An antibody Fv against a DUF4258 domain protein

The starting design is an antibody Fv that sits across an arginine-rich, largely helical face of its target, a DUF4258 domain-containing protein from Calditrichota. The structures and all effects on binding are a prediction model's presumably reasonable guesses, and none has been measured.

Target: MTHTTLSRHAQQRTGDRGISRVMIDAALAFGQKQRSDGSLYYIMTRRAVRDMLRVFQPDNPDRYRGLVVVCSPDKRTVITCFKNDNWTRKIRHKR

Starting design: VH: QVQLKESGPGLVAPSQSLSITCTVSGFSLSDVYINWVRQPPGKGLEWLGMIYDDGGTSYNSALKSRLSISKDNSKSQVFLKMNSLHTDDTARYYCARSYSGPLKYWGQGTTLTVSS VL: DIQMTQSPASLSASVGETVTITCRASGNIDDELAWYQQKQGKSPQLLVYYADILADGVPSRFSGSGSGTQYSLKINSLQPEDFGSYYCQHFGDERSTFGGGTKLEIK

Computed backbone of the complex, before any changes:
């Protein structure tokens, strides 16, 4: 298993957004993989969080939900990470 | 240390409104989902609704027209409001914090009696 | 909305016995099921979630199983402290539903 490195820019931006290395590693291990525009996306869907919880039980798993980690095509570098607003908003009050 | 504590009026007349406050500590309300659950005396648990990290809400469909959940993140408080009380609303009311859906952390509950 | 049918409503057993409580969902809930214990006068406590994941600090004599619409909680080697009520819960995207509960009495 090859360890994935954060770019310098990704390290600064993940710190600013309150996304820890543990959360990034979880997304790389359990996230739903998608390929888009020459990058690899790892998405912490509801099912991905469930799969994580079978082996790792963090203090607040809801912070993992909707996390997206974007990697270079060779999977060696994390380019960026963020929370997908659609995945953090499971149900909206419609009225 | 994660803690939740409910506080409410104890006794309320029918047709009036209920307001119960859940005060939390050990975590930020902007990071979690809080649920409300009630239990009538000698009966089972009934889910009432929840408020999401971003302030969105979802309610038990049978009670939706009478319920409102809101929060103040800066005060670490979540509010349950219920209108048009009936004696059937007599119950112990709990707030609880989600753990990816399941309710891992519960308050001690507060009893509401609706009586004329 | 998913409805949860929990059985039995009450159960008596002796210390050391093994008991099983069941929940049936009105539709496939894809393991989105939790089990809670409630001792008299206390708040519910999470025992099992996602059908078979034991919550932290819960004794290994508790176990959950099932899939689809049928789920069970098993308590091996029943202890005096296990008496109380047990509830299953479906936790969905928008709504939750509790089962009717099972009162476990220890003789």
């Amino acid at each position: 298993m090859t360890h994935t490195t954060l770019s310098r820019h990704a390290q600064q931006r993940t710190g600013d957004r309150g996304i820890s290395r543990v959360m990034i590693d979880a997304a790389l291990a359990f996230g739903q993989k998608q390929r888009s525009d020459g990058s690899l996306y790892y998405i912490m869907t509801r099912r991905a969080v469930r799969d994580m919880l079978r082996v790792f039980q963090p203090d607040n798993p809801d912070r993992y939900r909707g996390l997206v980690v974007v990697c270079s095509p060779d999977k060696r570098t994390v380019i960026t990470c963020f929370k997908n607003d659609n995945w953090t908003r499971k149900i909206r009050h419609k009225r | 240390q994660v803690q939740l504590k409910e506080s409410g009026p104890g006794l309320v007349a029918p047709s009036q409104s209920l307001s119960i406050t859940c005060t939390v500590s050990g975590f930020s309300l902007s990071d979690v989902y809080i649920n409300w659950v009630r239990q009538p005396p000698g009966k089972g648990l009934e889910w009432l609704g929840m408020i999401y990290d971003d302030g969105g809400t979802s309610y038990n469909s049978a009670l939706k027209s009478r319920l409102s959940i809101s929060k103040d993140n800066s005060k670490s408080q979540v509010f349950l409001k219920m209108n048009s009380l009936h004696t059937d609303d007599t119950a112990r009311y709990y707030c609880a914090r989600s753990y990816s859906g399941p309710l891992k952390y519960w308050g001690q509950g507060t009893t509401l009696t609706v009586s004329s | 909305d998913i409805q949860m049918t929990q059985s039995p409503a009450s159960l008596s057993a002796s210390v050391g016995e093994t008991v099983t409580i069941t929940c049936r969902a009105s539709g496939n809930i894809d393991d989105e099921l939790a089990w809670y214990q409630q001792k008299q006068g206390k708040s519910p406590q999470l025992l099992v979630y996602y059908a078979d994941i034991l919550a932290d600090g819960v004794p290994s004599r508790f176990s959950g199983s099932g899939s689809g619409t049928q789920y069970s909680l098993k308590i091996n080697s029943l202890q005096p402290e296990d008496f109380g009520s047990y509830y299953c819960q479906h936790f969905g995207d928008e709504r939750s539903t509790f089962g009717g509960g099972t009162k476990l009495e220890i003789k």

Numbering is sequential along each chain, and residues without a chain label belong to the target. Light-chain carboxylates meet Arg46, Arg47, Arg50, Arg54 and Arg65, while light-chain Tyr49, Tyr50 and Ile53 gather around Leu53. The third heavy-chain loop follows the target from Pro58 to Asp62, and heavy-chain Tyr33 and Tyr52 lean on Lys90.

The first variant combines heavy-chain S58L with light-chain E94A and R95L. Of the old residues, only the glutamate reaches the target, grazing Ile91. The variant underperforms in silico and has no reliable pose, and so few starting contacts offer little explanation.

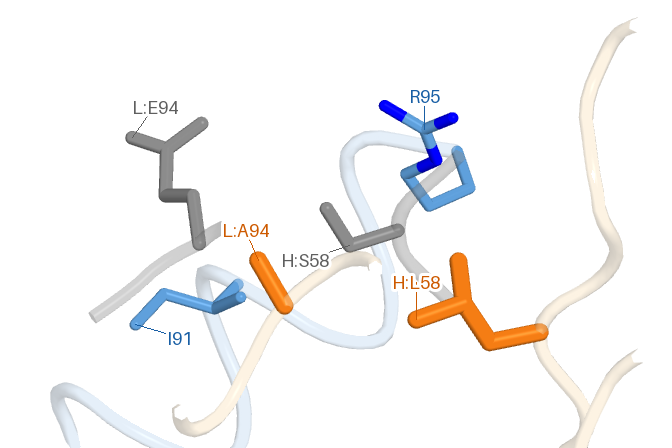
Light-chain E94A and heavy-chain S58L near target Ile91 and Arg95, with old side chains gray, new ones orange and target residues blue. The close-ups each come from a single predicted structure, whose polar contacts are dashed; some don't hold up in repeat predictions, and the text doesn't count them.

Next come heavy-chain Y105K and light-chain D30W and I53M. The tyrosine has no stable contact, the aspartate pairs with Arg47 and Arg50, and the isoleucine rests on Leu53 and Arg54. Predicted binding is sharply reduced, and the model cannot place the Fv confidently. Losing a carboxylate beside these arginines is a plausible cause.

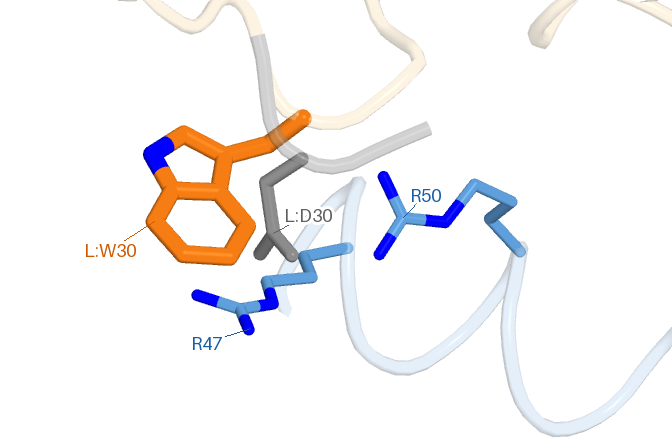
Light-chain D30W with target Arg47 and Arg50.

Heavy-chain Y99F, with light-chain F91E and D93Y, alters a tyrosine that lies against Leu53 and Pro61 and hydrogen-bonds to the Pro58 backbone. The phenylalanine only brushes Arg46, while the aspartate bridges Arg46 and Arg65. The predicted effect is strongly negative, with no dependable pose. Removing both the hydroxyl and the bridging charge may undo separate anchors.

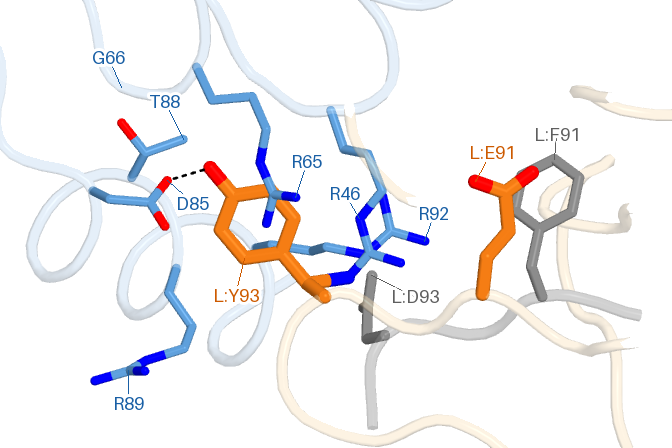
Light-chain D93Y and F91E near target Arg46, Arg65 and Arg92.

Heavy-chain Y99F returns with light-chain D30N and D93S, which replace the partners of Arg47 and Arg50, and of Arg46 and Arg65. This is expected to be a much weaker binder, its placement uncertain. Asparagine and serine can hydrogen-bond but cannot offset positive charge, though the missing tyrosine hydroxyl could matter too.

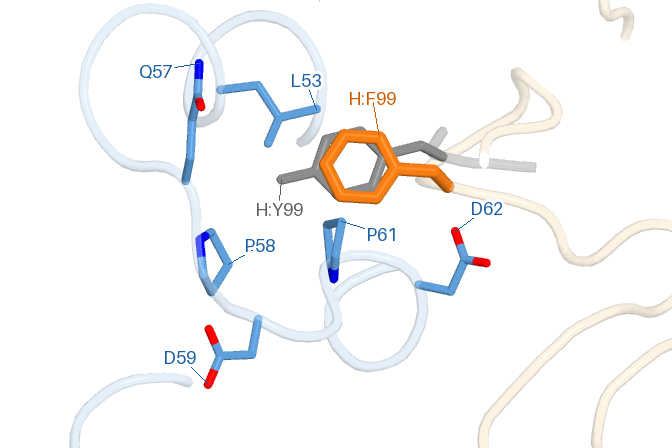
Heavy-chain Y99F with target Leu53, Pro58 and Pro61.

Heavy-chain Y33W and Y52F change the rings on Lys90, the latter also touching Ile91, while light-chain F91M changes the one skimming Arg46. The modelled interaction gets far weaker and no clear pose emerges. The tryptophan may be too bulky here, but its effect cannot be separated from the others.

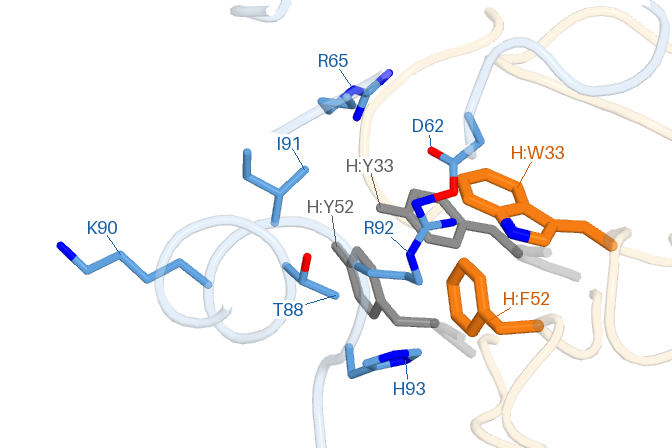
Heavy-chain Y33W and Y52F near target Lys90, Ile91 and Arg92.

Another variant joins heavy-chain Y33N to light-chain Y49N and G92W. The tyrosines lie on Lys90 and Leu53 respectively, and the glycine just reaches Arg46. It underperforms badly in silico, without a trustworthy pose. Asparagines probably cannot replace the broad aromatic surfaces, and tryptophan may crowd the glycine's spot.

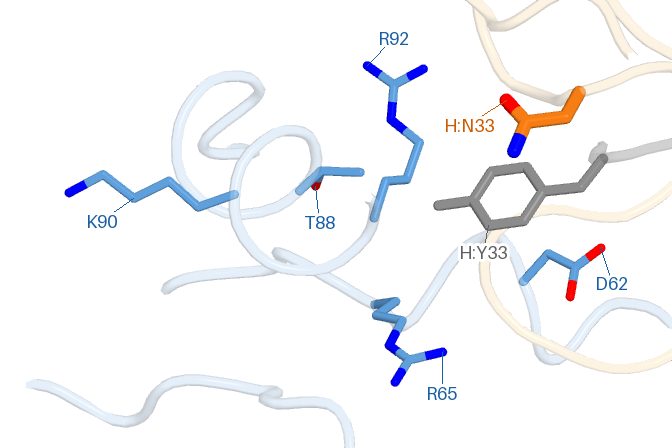
Heavy-chain Y33N near target Asp62, Arg65 and Lys90.

Heavy-chain S100V comes with light-chain I53W and G92Y. The serine sits against Pro61, its backbone bonded to Asp62; the isoleucine covers Leu53 and Arg54; the glycine grazes Arg46. Predicted binding is greatly reduced and the docking is unresolved. Every replacement is larger, so crowding is a reasonable suspicion.

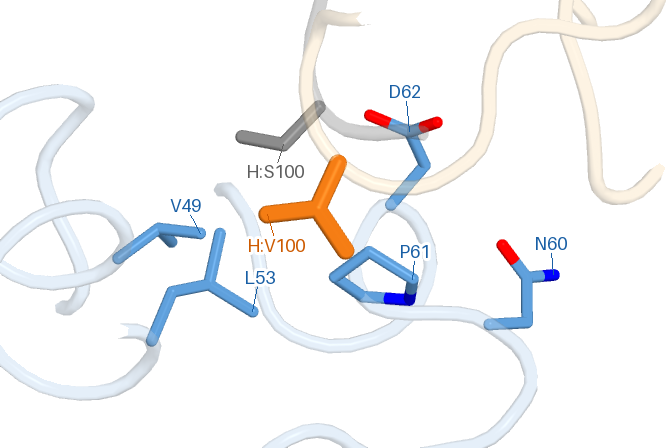
Heavy-chain S100V, overlaid on the earlier design's pose, with target Pro61 and Asp62.

Heavy-chain Y99R and light-chain F91M and D93E revisit the tyrosine on Leu53, Pro58 and Pro61, the phenylalanine near Arg46, and the aspartate bridging Arg46 and Arg65. The predicted effect is negative, again without a settled pose. Glutamate keeps the charge, but its extra length may fit poorly, and arginine seems ill suited to a leucine and proline patch.

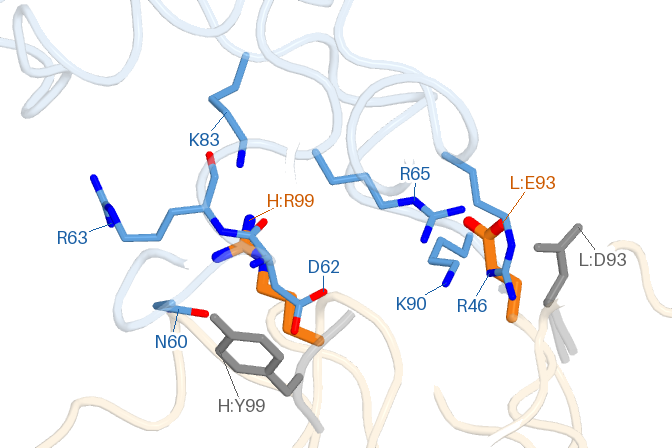
Heavy-chain Y99R and light-chain D93E, overlaid on the earlier design's pose, near target Arg46, Asp62 and Arg65.

Heavy-chain Y33F, T57S and Y59L replace, in order, a ring on Lys90, a threonine brushing His93 and a tyrosine with no lasting contact. Predicted binding is essentially unchanged, so the starting design remains the best design so far. The phenylalanine grazes Asp62, the serine and leucine make no stable contact, and heavy-chain Tyr52 leaves Ile91. The hydroxyl of heavy-chain Tyr33 appears dispensable.

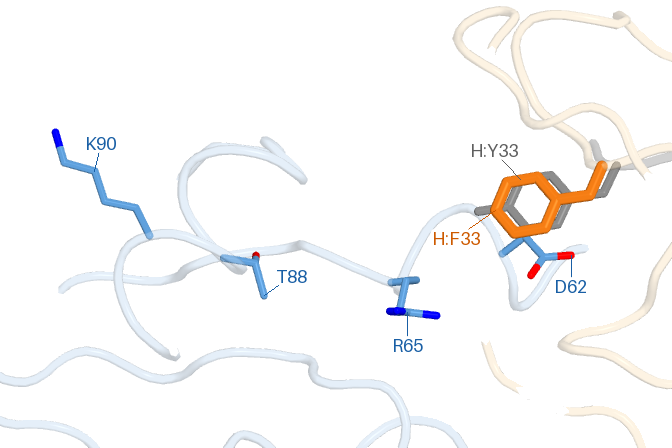
Heavy-chain Y33F near target Asp62 and Lys90.

Heavy-chain D31Y is tried with light-chain E32Y and F91W. The aspartate pairs with Arg63 and bonds to Asn60 through its backbone, the glutamate pairs with Arg46, and the phenylalanine lightly touches Arg46. The modelled interaction gets much weaker, leaving no credible pose. Trading carboxylates for rings likely sacrifices attraction to this basic surface.

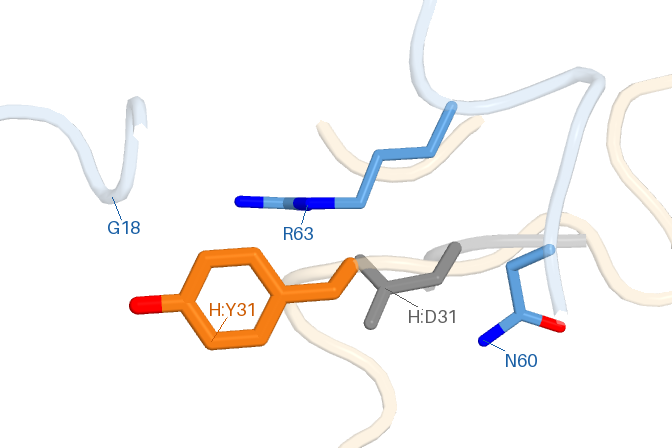
Heavy-chain D31Y with target Asn60 and Arg63.

Heavy-chain Y52W and G56D arrive with light-chain A55L. The tyrosine rests on Lys90 and Ile91, while the glycine and alanine hold no contact. This variant outperforms the start in silico and becomes the best design so far. The tryptophan lies against Arg92, the aspartate approaches His93 and the leucine brushes Gln57. Light-chain Tyr49, Leu54 and Asp56 also engage Gln57, although light-chain Tyr50 loses its packing on Leu53 and light-chain Asp93 its packing on Arg46. Both the broad ring against an arginine and the new hold on Gln57 could contribute.

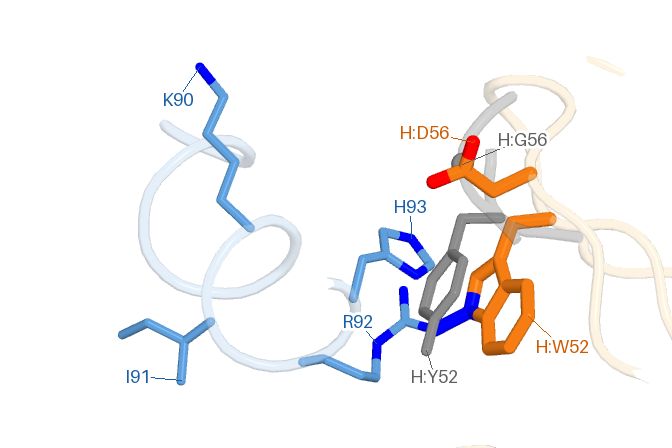
Heavy-chain Y52W and G56D near target Lys90, Ile91, Arg92 and His93.

On that background, heavy-chain Y99R joins light-chain E32W and Y49F. The heavy-chain tyrosine contacts Leu53, Pro58 and Pro61, the glutamate pairs with Arg46, and the light-chain tyrosine touches Leu53 and hydrogen-bonds to Gln57. The result is expected to be a far weaker binder, with no convincing pose. Each mutation removes a polar partner for the target, and the net charge becomes more positive, so several causes are plausible.

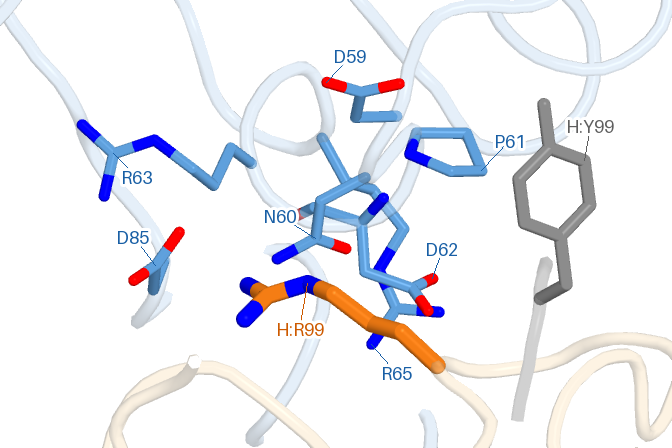
Heavy-chain Y99R, overlaid on the earlier design's pose, near target Asp59, Pro61 and Asp62.

Heavy-chain D53S accompanies light-chain D31E and G92S. Only the light-chain aspartate touches the target here, just reaching Arg50. Predicted binding is improved, and the mutations are carried forward. The glutamate forms a salt bridge with Arg50, presumably thanks to its longer reach, and light-chain Asp93 pairs with Arg65. Light-chain Ser92 grazes Arg46, apparently fitting where large rings may not, while heavy-chain Ser53 has no stable contact.

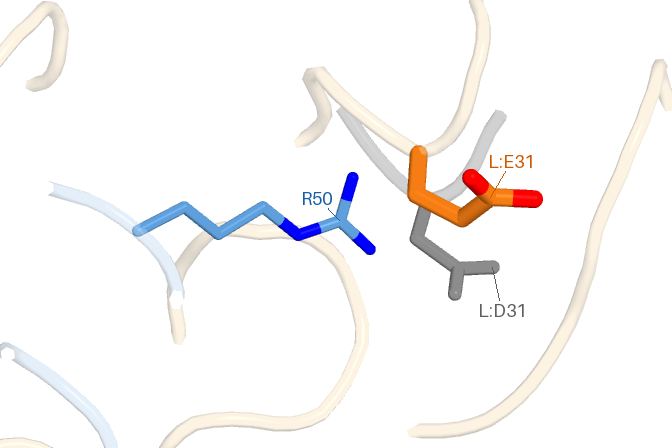
Light-chain D31E with target Arg50.

Heavy-chain P102A is combined with light-chain E94Q and R95T. The glutamate now hydrogen-bonds to His93, whereas the proline and arginine have no persistent partner. The predicted effect is positive, making this the best design so far. The glutamine bonds to the Ile91 backbone, and the alanine and threonine stay off the target. An amide can donate a hydrogen bond where a carboxylate cannot, though altered loop shape might equally explain the gain.

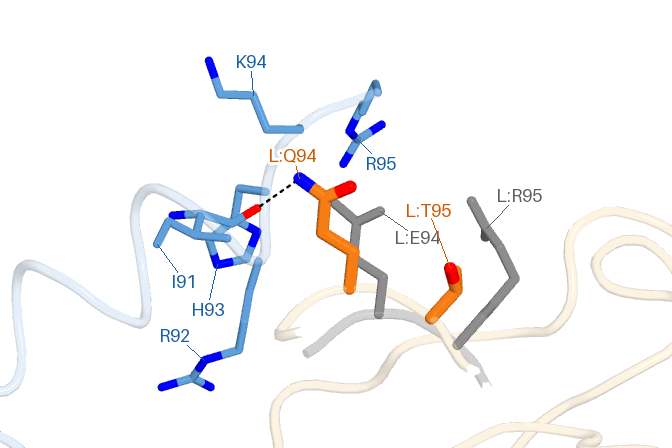
Light-chain E94Q and R95T near target Ile91, Arg92 and His93.

Heavy-chain Y33H and light-chain Q94D and S96T then replace a ring now resting on Asp62, the glutamine bonded to Ile91 and a serine without a contact. Predicted binding stays about level, and the mutations are not kept. The histidine skims Asp62 and the threonine finds no partner. Light-chain Asp94 pairs with Arg92 and light-chain Glu32 with Lys94, but light-chain Asp93 loses its salt bridges and heavy-chain Asp56 its bond to His93. Gains and losses seem to cancel.

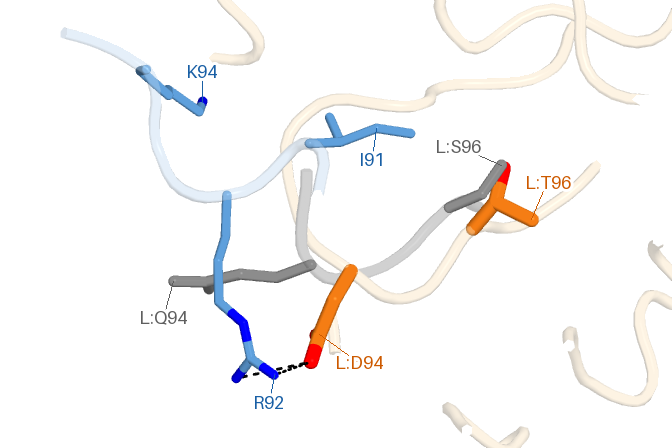
Light-chain Q94D and S96T near target Ile91, Arg92 and Lys94.

Light-chain Y49D, D56N and D93N change the tyrosine on Leu53 and Gln57, an aspartate bonded to Gln57, and the aspartate that bridges Arg46 and Arg65 and touches Ile91. The modelled interaction gets weaker. Light-chain Asp49 hardly reaches Leu53, light-chain Asn56 keeps only part of the hold on Gln57, and light-chain Asn93 hydrogen-bonds to Arg46 in place of the salt bridges. Heavy-chain Asp56 also loses its pairing with Arg92. New packing on Arg50 and Arg63 apparently cannot make up for the lost ring and charge pairs.

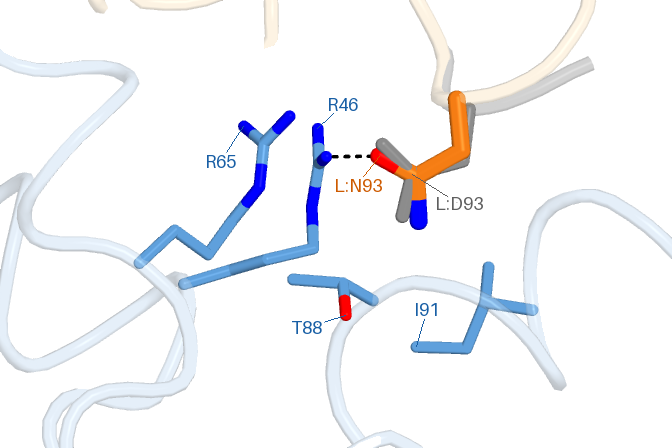
Light-chain D93N with target Arg46, Arg65 and Ile91.

The best design overall carries heavy-chain Y52W, D53S, G56D and P102A with light-chain D31E, A55L, G92S, E94Q and R95T. It is expected to be a much stronger binder than the start, and its interface is modelled with confidence.

Final design: VH: QVQLKESGPGLVAPSQSLSITCTVSGFSLSDVYINWVRQPPGKGLEWLGMIWSDGDTSYNSALKSRLSISKDNSKSQVFLKMNSLHTDDTARYYCARSYSGALKYWGQGTTLTVSS VL: DIQMTQSPASLSASVGETVTITCRASGNIDEELAWYQQKQGKSPQLLVYYADILLDGVPSRFSGSGSGTQYSLKINSLQPEDFGSYYCQHFSDQTSTFGGGTKLEIK

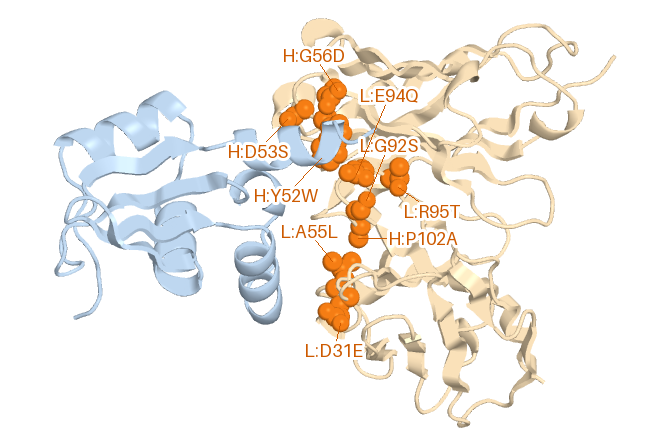
The final complex, with the target pale blue, the binder pale orange and side chains that differ from the start as orange spheres.

Since mutations always come in groups, individual preferences are inferences. The predictions favor carboxylates positioned to reach the target's arginines: light-chain Glu31 for Arg50, light-chain Glu32 for Arg46, light-chain Asp52 for Arg54, light-chain Asp93 for Arg46 and Arg65, heavy-chain Asp54 for Arg89 and Arg92, and heavy-chain Asp56 for Arg92. They also favor a hydrophobic center, with heavy-chain Tyr99 and light-chain Tyr49, Tyr50 and Ile53 around Leu53, and heavy-chain Trp52 against Thr88 and Arg92. Hydrogen bonds complete the fit, from heavy-chain Arg97, Tyr99 and Ser100 to the stretch between Pro58 and Asp62, light-chain Tyr49 and Asp56 to Gln57, and light-chain Gln94 to Ile91.

Heavy-chain position 33 appears to accept a single aromatic ring, and light-chain position 92 a small residue. The predictions argue against adding bulk there or at heavy-chain Ser100, against neutralizing the acids that face arginines, and against replacing heavy-chain Tyr99 or light-chain Tyr49, Phe91 or Asp93, since every variant that does so underperforms in silico.